User: The target is the DUF659 domain-containing protein from Rhizophagus irregularis.

Target sequence: MQSISNEDQQELEFLLDRAFYSTGIPFNTIDNENFQIFLKKACPSFKIPTQAATKNVLNKPPYFCLTSDGWSNINKEPLINYMITTPKPIFYKSVNTKKQSYNAENIAKGIEDVMIEAGINKFVAVITDNANNMKAAWRILKEKYPNKIFLGC

Starting minibinder sequence: SAIEQTEREIRFLEELIEGLQKIVERIEEKENMSEDDHTLAIILQIIIAILYKMLRKRQRRLAELEEAAKQ

This is the structural model for those sequences.
């Protein structure tokens, strides 16, 4: 049996129940156990942000999230795709990293440039993979943007 | 088949994302959003972004599987 932490499971159940009660939309397309297994598999290090952390992130909706995905094209060139969710997904751009070491400073600048171009104050979160260079980039960005959430999946 | 399984995962993710998006839209339509409403909307939008990242990964896998099957 796969499980997330008991605290994370209880908090997610509370949030989902509250979403159901506050909107009146039936949230019965998700088996709670299957959803938590699915989320833990996708994002093992995800922890539900505290209300204090989310209170300080943004003033008003709509809230944007930036995601990045690494992949290779048919010529084995390494690419990073940037997507913005508003919550509707919008492909933003693709960047060729040219198989060079992609250091934390360049990664942080690339992420920051996207947020600035699209409207820095709208972004609540950035979701990348869990590579060590991505984690180092988050640290750089967090110094400038302490109220934004950075996650790895 | 791997193609059929991947297609089912994609449909599941699409339906889940759509449901969560509708919940966020309804919260944000409130005339006076409480601090709790803002927190919930932000958390749900982060979850939607995670799910969309998973969806993109599945879409790429499906494209790879379909290309391999043409051999």
């Amino acid at each position: 049996m796969q499980s997330i932490s008991n605290e994370d499971q209880q908090e997610l159940e509370f949030l989902l129940d509250r979403a159901f009660y506050s909107t009146g939309i039936p949230f019965n397309t998700i088996d709670n156990e299957n959803f938590q297994i699915f989320l833990k598999k996708a994002c093992p290090s995800f922890k539900i942000p505290t209300q204090a952390a989310t209170k300080n992130v943004l003033n008003k909706p709509p809230y944007f999230c930036l995601t990045s995905d690494g992949w290779s094209n048919i010529n084995k060139e390494p690419l990073i795709n940037y997507m913005i969710t508003t919550p509707k997904p919008i492909f933003y751009k693709s960047v060729n990293t040219k198989k060079q070491s992609y250091n934390a400073e360049n990664i942080a600048k690339g992420i920051e440039d996207v947020m600035i171009e699209a409207g820095i104050n709208k972004f609540v979160a950035v979701i990348t993979d869990n590579a060590n260079n991505m984690k180092a980039a988050w640290r750089i960005l967090k110094e400038k943007y302490p109220n934004k959430i950075f996650l790895g999946c | 088949s791997a193609i059929e399984q991947t297609e089912r995962e994609i449909r599941f993710l699409e339906e889940l994302i759509e449901g969560l998006q509708k919940i966020v839209e309804r919260i944000e339509e409130k005339e006076n959003m409480s601090e709790d409403d803002h927190t919930l909307a932000i958390i749900l939008q982060i979850i939607i972004a995670i799910l969309y990242k998973m969806l993109r990964k599945r879409q790429r896998r499906l494209a790879e599987l379909e290309e391999a099957a043409k051999q």

All structures and binding changes here are computed, and none is confirmed by measurement.

How would the binder fare with K53F?

Advisor: Likely on par with the start, which remains the working design. In the second helix, K53 bonds to target S68's backbone and forms a salt bridge with D69. Phenylalanine instead lies against target D69, I127, T128, D129 and C153, perhaps compensating through broader contact.

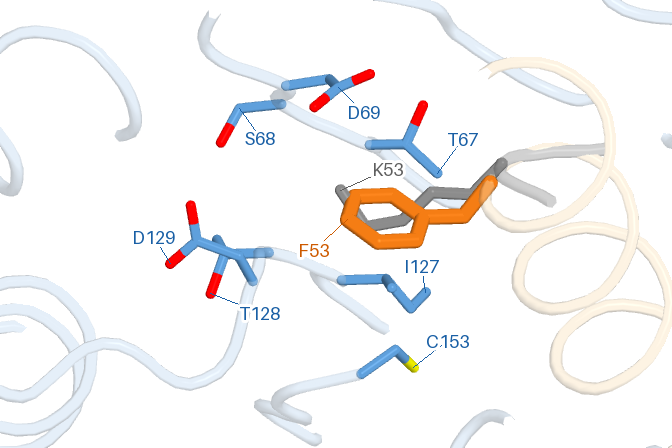
K53F near target S68, D69 and I127, with the old side chain gray, the new orange and target residues blue. In every panel, a dashed line is a polar contact in that particular model; the text goes by what most predictions agree on, which may be fewer bonds.

User: Does I50H favour binding or disfavour it?

Advisor: It is predicted to disfavour it. Both side chains meet target C43, F46 and C153, but with histidine the binder repositions. A polar ring probably suits this greasy patch poorly.

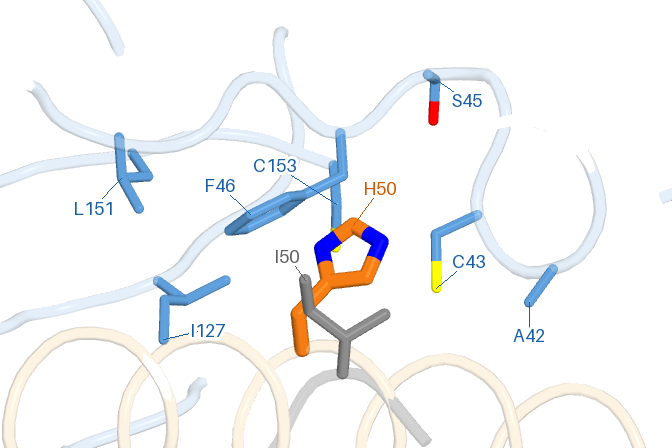
I50H beside target C43, F46 and C153.

User: Claim: K22E with E35A binds better. Agree or disagree?

Advisor: Disagree; predicted binding is about equal. Position 22, in the first helix, has no stable target contact either way. Alanine removes E35's salt bridge to target K55 and the binder moves, so that bridge seems dispensable.

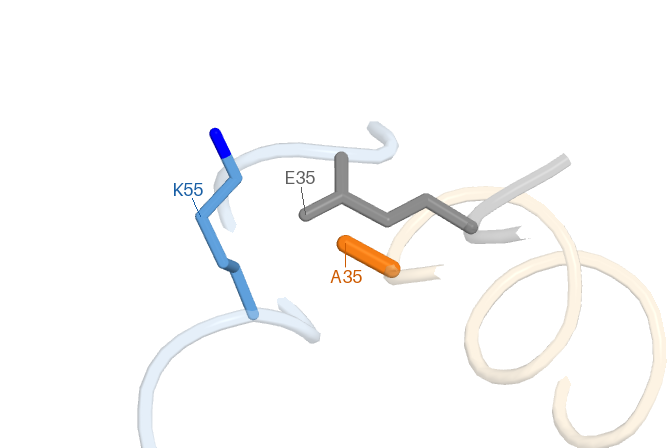
E35A beside target K55.

User: Tell me plainly whether L16A helps or harms.

Advisor: It helps in the prediction, and this variant becomes the working design. Leucine makes no lasting target contact, whereas alanine meets target F35. Binder E9 also reaches target F38, and binder F12 reaches N34 and F35. The smaller side chain may let the first helix settle closer.

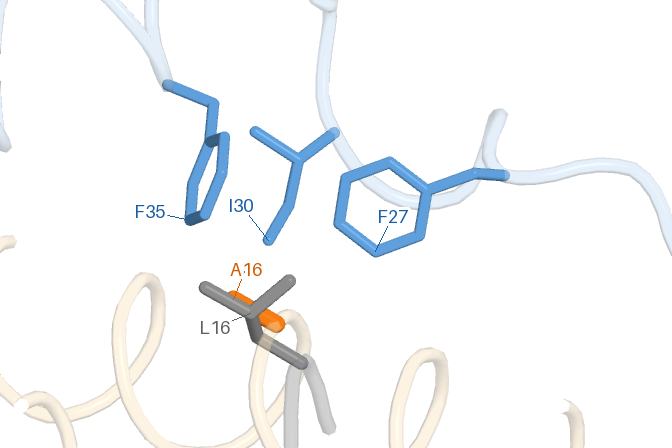
L16A near target F27, I30 and F35.

User: How would D37I with L40Y fare?

Advisor: Likely worse than the working design. In the second helix, position 37 loses a faint touch on target S22, and position 40 trades target L15 and A19 for F27 and I30. The binder moves and its E9 and F12 contacts go. Tyrosine's bulk may be responsible, though neither edit is isolated.

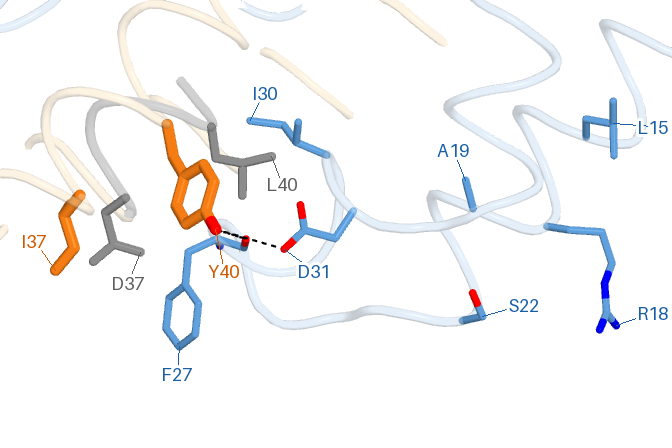
L40Y and D37I near target L15, A19, S22, F27 and I30.

User: Do A49G and R58K favour binding?

Advisor: The prediction says they disfavour it. A49 rests on target C65, while glycine only grazes T67 and I127. Lysine loses R58's light contact with target F38 and A42, and the binder shifts. Glycine could leave a gap and loosen the second helix, but either edit may contribute.

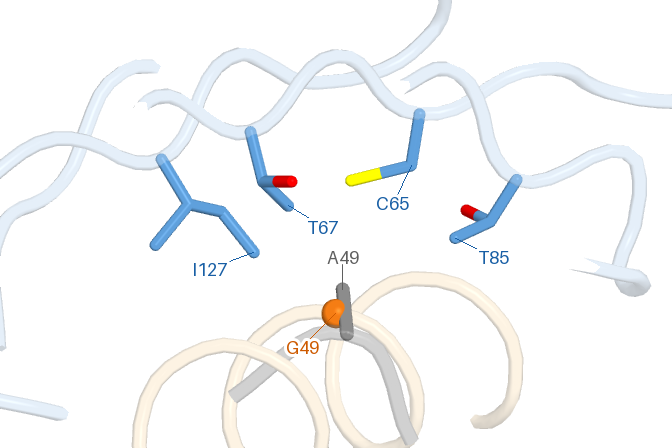
A49G near target C65, T67 and I127.

User: Claim: A41L with K53H is an improvement. Agree?

Advisor: Disagree; it is predicted to bind worse. Leucine keeps target Y63 and adds P61, which binder E28 loses. Histidine meets target T67 and C153 but drops the bonds to S68 and D69. K53F dropped those without evident cost, so their loss alone is an unlikely explanation.

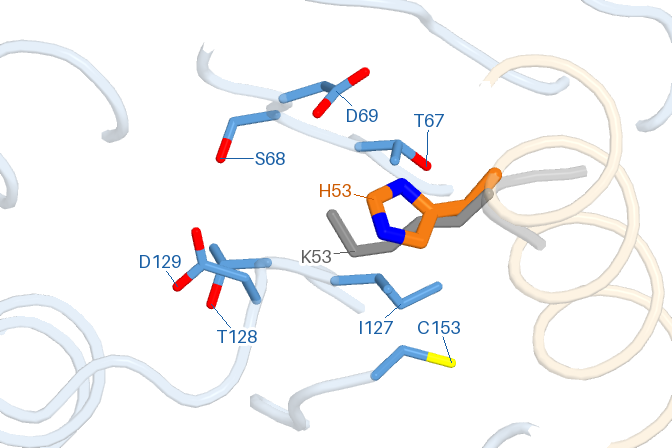
K53H near target T67, S68, D69 and C153.

User: Do L40V and L51E help or harm?

Advisor: Neither, in the prediction. Valine keeps target L15 but loses A19, and glutamate touches target F35 as leucine does. Both second-helix positions seem to have some latitude.

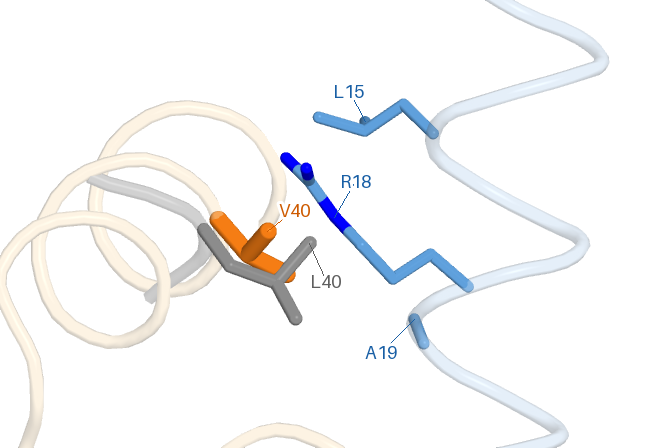
L40V beside target L15 and A19.

User: How would the binder do with L13F and V24R?

Advisor: Likely on par with the working design. In the first helix, phenylalanine only brushes target F38, where leucine rests more fully, and arginine keeps valine's contact with target P87. The added bulk finds no new partner.

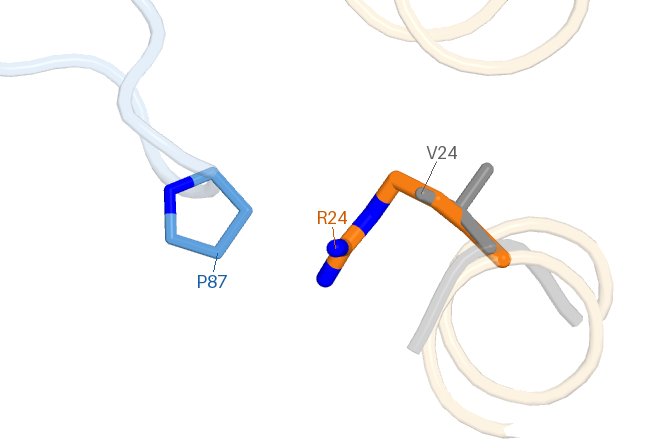
V24R beside target P87.

User: Do A16E and V24T favour binding or disfavour it?

Advisor: Neither, the prediction suggests. Glutamate keeps target F35, adds I30 and hydrogen-bonds to D31's backbone. Threonine loses target P87, and binder Q21 loses its bond to that residue's backbone. Gains and losses may cancel.

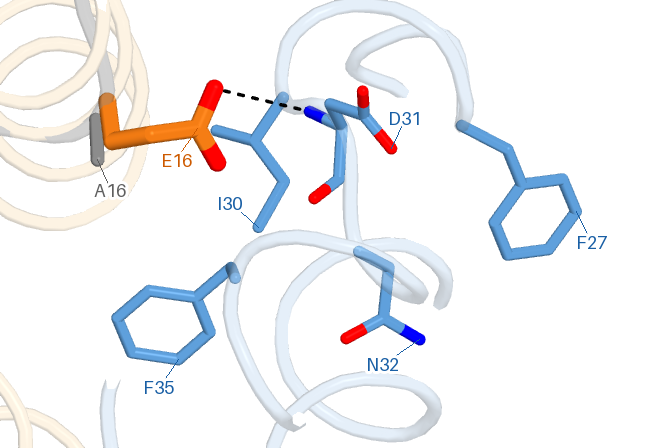
A16E near target I30, D31 and F35.

User: Claim: I46F with A49L binds better. Agree?

Advisor: Disagree; predicted binding is far worse. I46 sits against target A125 and I149, and A49 against C65, all on strands. The variant cannot be placed reliably, so its contacts are unknown. Enlarging both residues plausibly overfills a tight space.

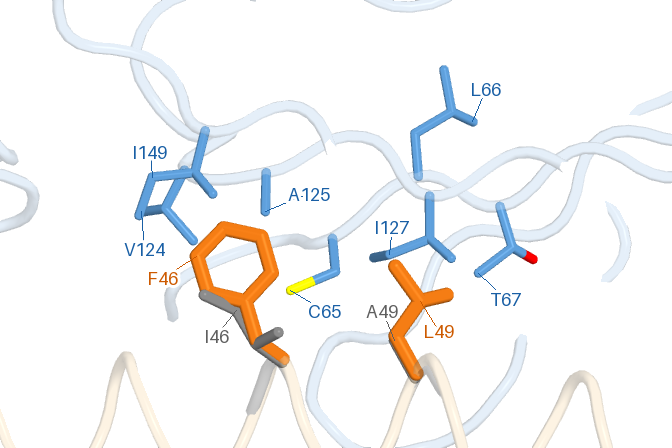
I46F and A49L laid onto the earlier pose, near target C65, A125 and I149.

User: Plainly, does H38F help or harm?

Advisor: It harms predicted binding greatly. In the second helix, H38 touches target N59 and hydrogen-bonds to Y63. Phenylalanine still meets Y63 but cannot make that bond. The binder rearranges and loses contacts to target N34, F35 and F38, suggesting that histidine helps fix its orientation.

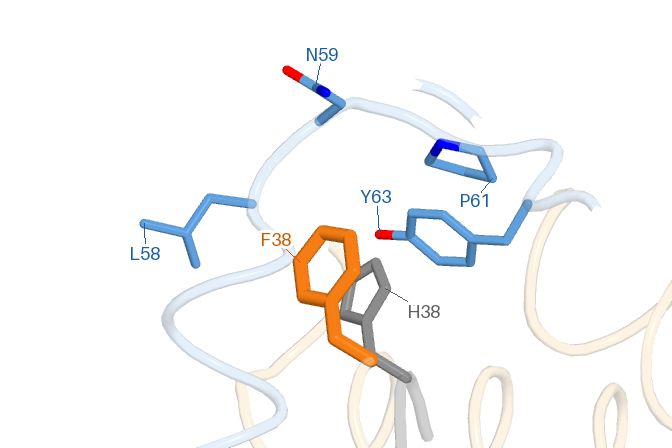
H38F beside target N59 and Y63.

User: How would H38Y with L40N fare?

Advisor: Likely worse than the working design. Tyrosine hydrogen-bonds to target K60 instead of Y63, while asparagine gives up target L15 and A19 and only skims I30. The binder again moves. This fits a role for the Y63 bond, though losing leucine may matter too.

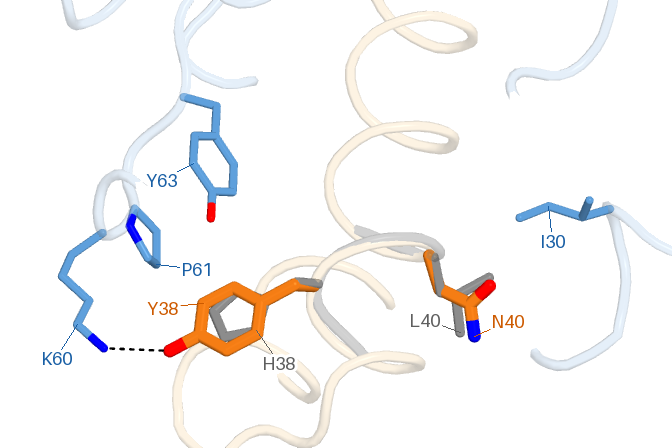
H38Y and L40N near target I30, K60 and Y63, with the old binder laid onto the new pose.

User: Do K30V and A49Q favour binding?

Advisor: They are predicted to disfavour it strongly. K30, in the binder's loop, scarcely reaches target S22, while A49 sits on target C65. No dependable arrangement emerges for the variant. Crowding at 49 is again the likelier cause, though it is not isolated.

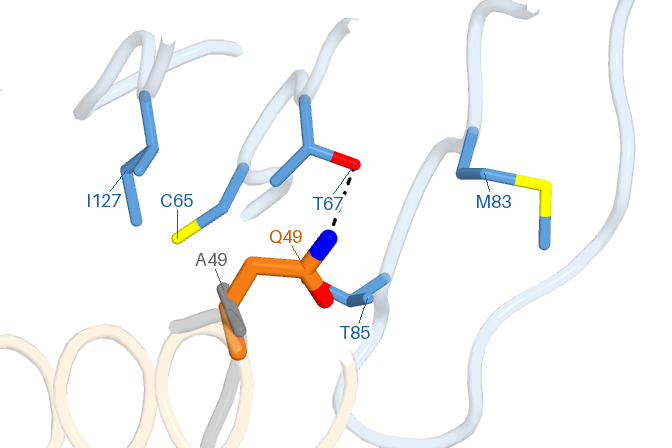
A49Q near target C65, T67 and T85.

User: Claim: R56N makes a better binder. Agree?

Advisor: Disagree; the predictions are about equal. The shorter asparagine loses R56's salt bridge to target D69 and most of its contact with M83. Those second-helix contacts appear to add little.

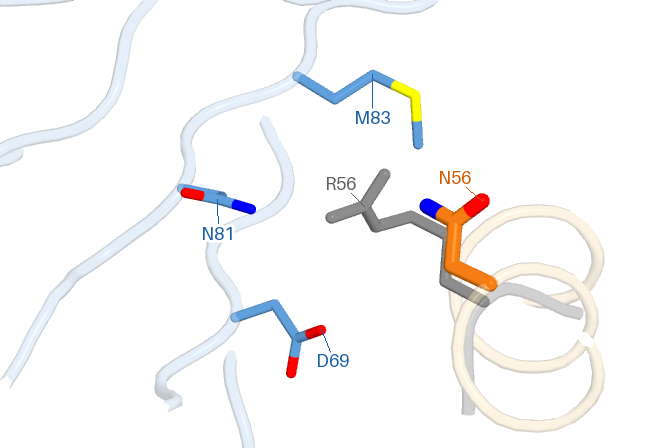
R56N near target D69 and M83.

User: Does L51Y help or harm?

Advisor: Neither, as modelled. Tyrosine keeps target F35, adds F38 and L39, and hydrogen-bonds to the backbone of F35 and L39. Binder A16 loses target F35, however, which may offset the gain.

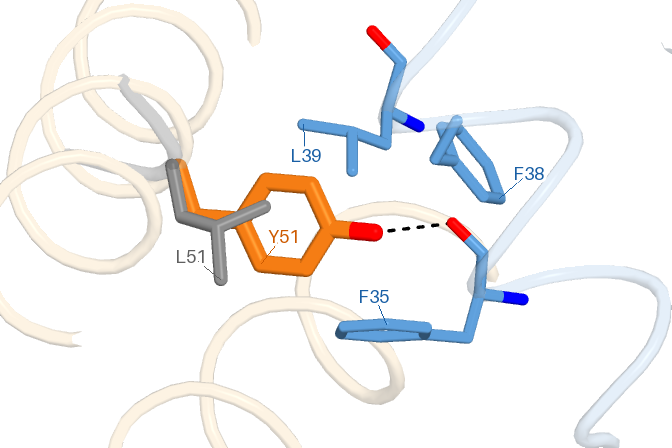
L51Y beside target F35, F38 and L39.

User: How would the binder fare with Q21E and Q45Y?

Advisor: Likely better, and this variant becomes the working design. In the first helix, glutamate trades a hydrogen bond to target P87's backbone for a salt bridge with K88. In the second, tyrosine loses a bond to target Y63's backbone but keeps contact with Y63 and P87 and adds P62 and T86. Charge pairing and an aromatic ring among prolines are both plausible gains, and the credit cannot be divided.

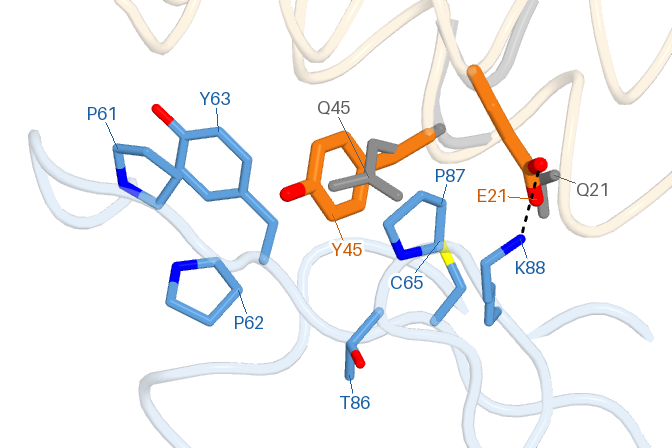
Q45Y and Q21E near target P62, Y63, T86, P87 and K88.

User: Does G19H favour binding or disfavour it?

Advisor: Neither, it seems from the prediction. Glycine, in the first helix, has no lasting target contact. Histidine meets target F20 and I30 and hydrogen-bonds to T29, so the contacts do not explain the tie.

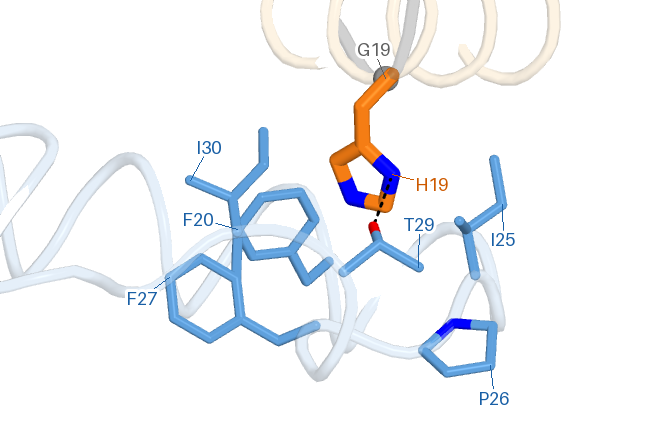
G19H near target F20, T29 and I30.

User: Claim: A16L with G19H beats the working design. Agree?

Advisor: Disagree; predicted binding is about equal. Leucine only grazes target F35 and F38, where alanine rests on F35, and histidine now finds no stable partner. Restoring leucine has no clear cost here, so alanine's earlier advantage may depend on context.

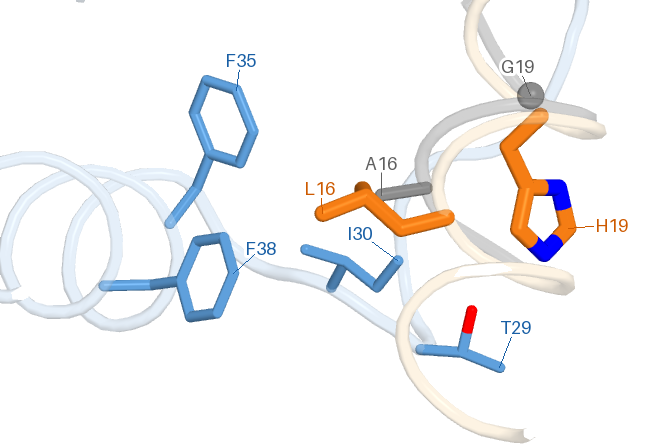
A16L and G19H near target T29, I30, F35 and F38.

User: Which design is best overall, and what does this target want?

Advisor: The best carries L16A, Q21E and Q45Y, and is predicted to bind far better than the start.

Final sequence: SAIEQTEREIRFLEEAIEGLEKIVERIEEKENMSEDDHTLAIILYIIIAILYKMLRKRQRRLAELEEAAKQ

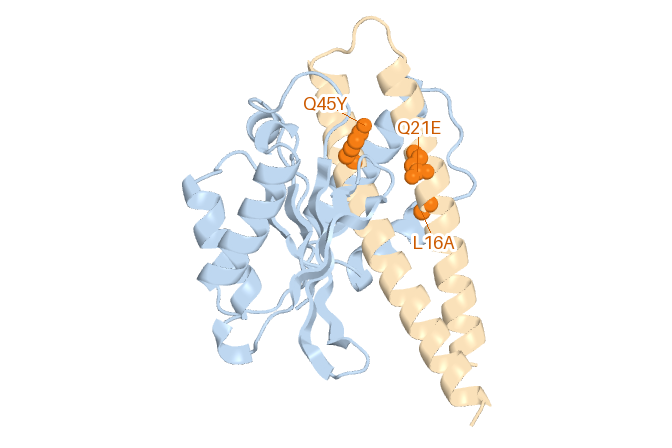
The final complex, with the target pale blue, the binder pale orange and side chains that differ from the start as orange spheres.

The predictions favour a snug, largely hydrophobic second helix: binder I42 and I46 near target V124, a small A49 against target C65, and nonpolar I50 against target C43, F46 and C153. They favour histidine at 38, hydrogen-bonded to target Y63. They also favour, as a pair, aromatic Y45 along the target's P62 and P87 loops and acidic E21 beside target K88. Alanine at 16 suits target F35, though larger residues tie when combined with other edits.

Binder position 51 tolerates varied side chains, and the salt bridges from 35, 53 and 56 each seem dispensable. The clearest edits to avoid are H38F and I50H. On the evidence of paired edits, the predictions also argue against enlarging 46 and 49 together, glycine or glutamine at 49, tyrosine or asparagine at 40, and A41L with K53H.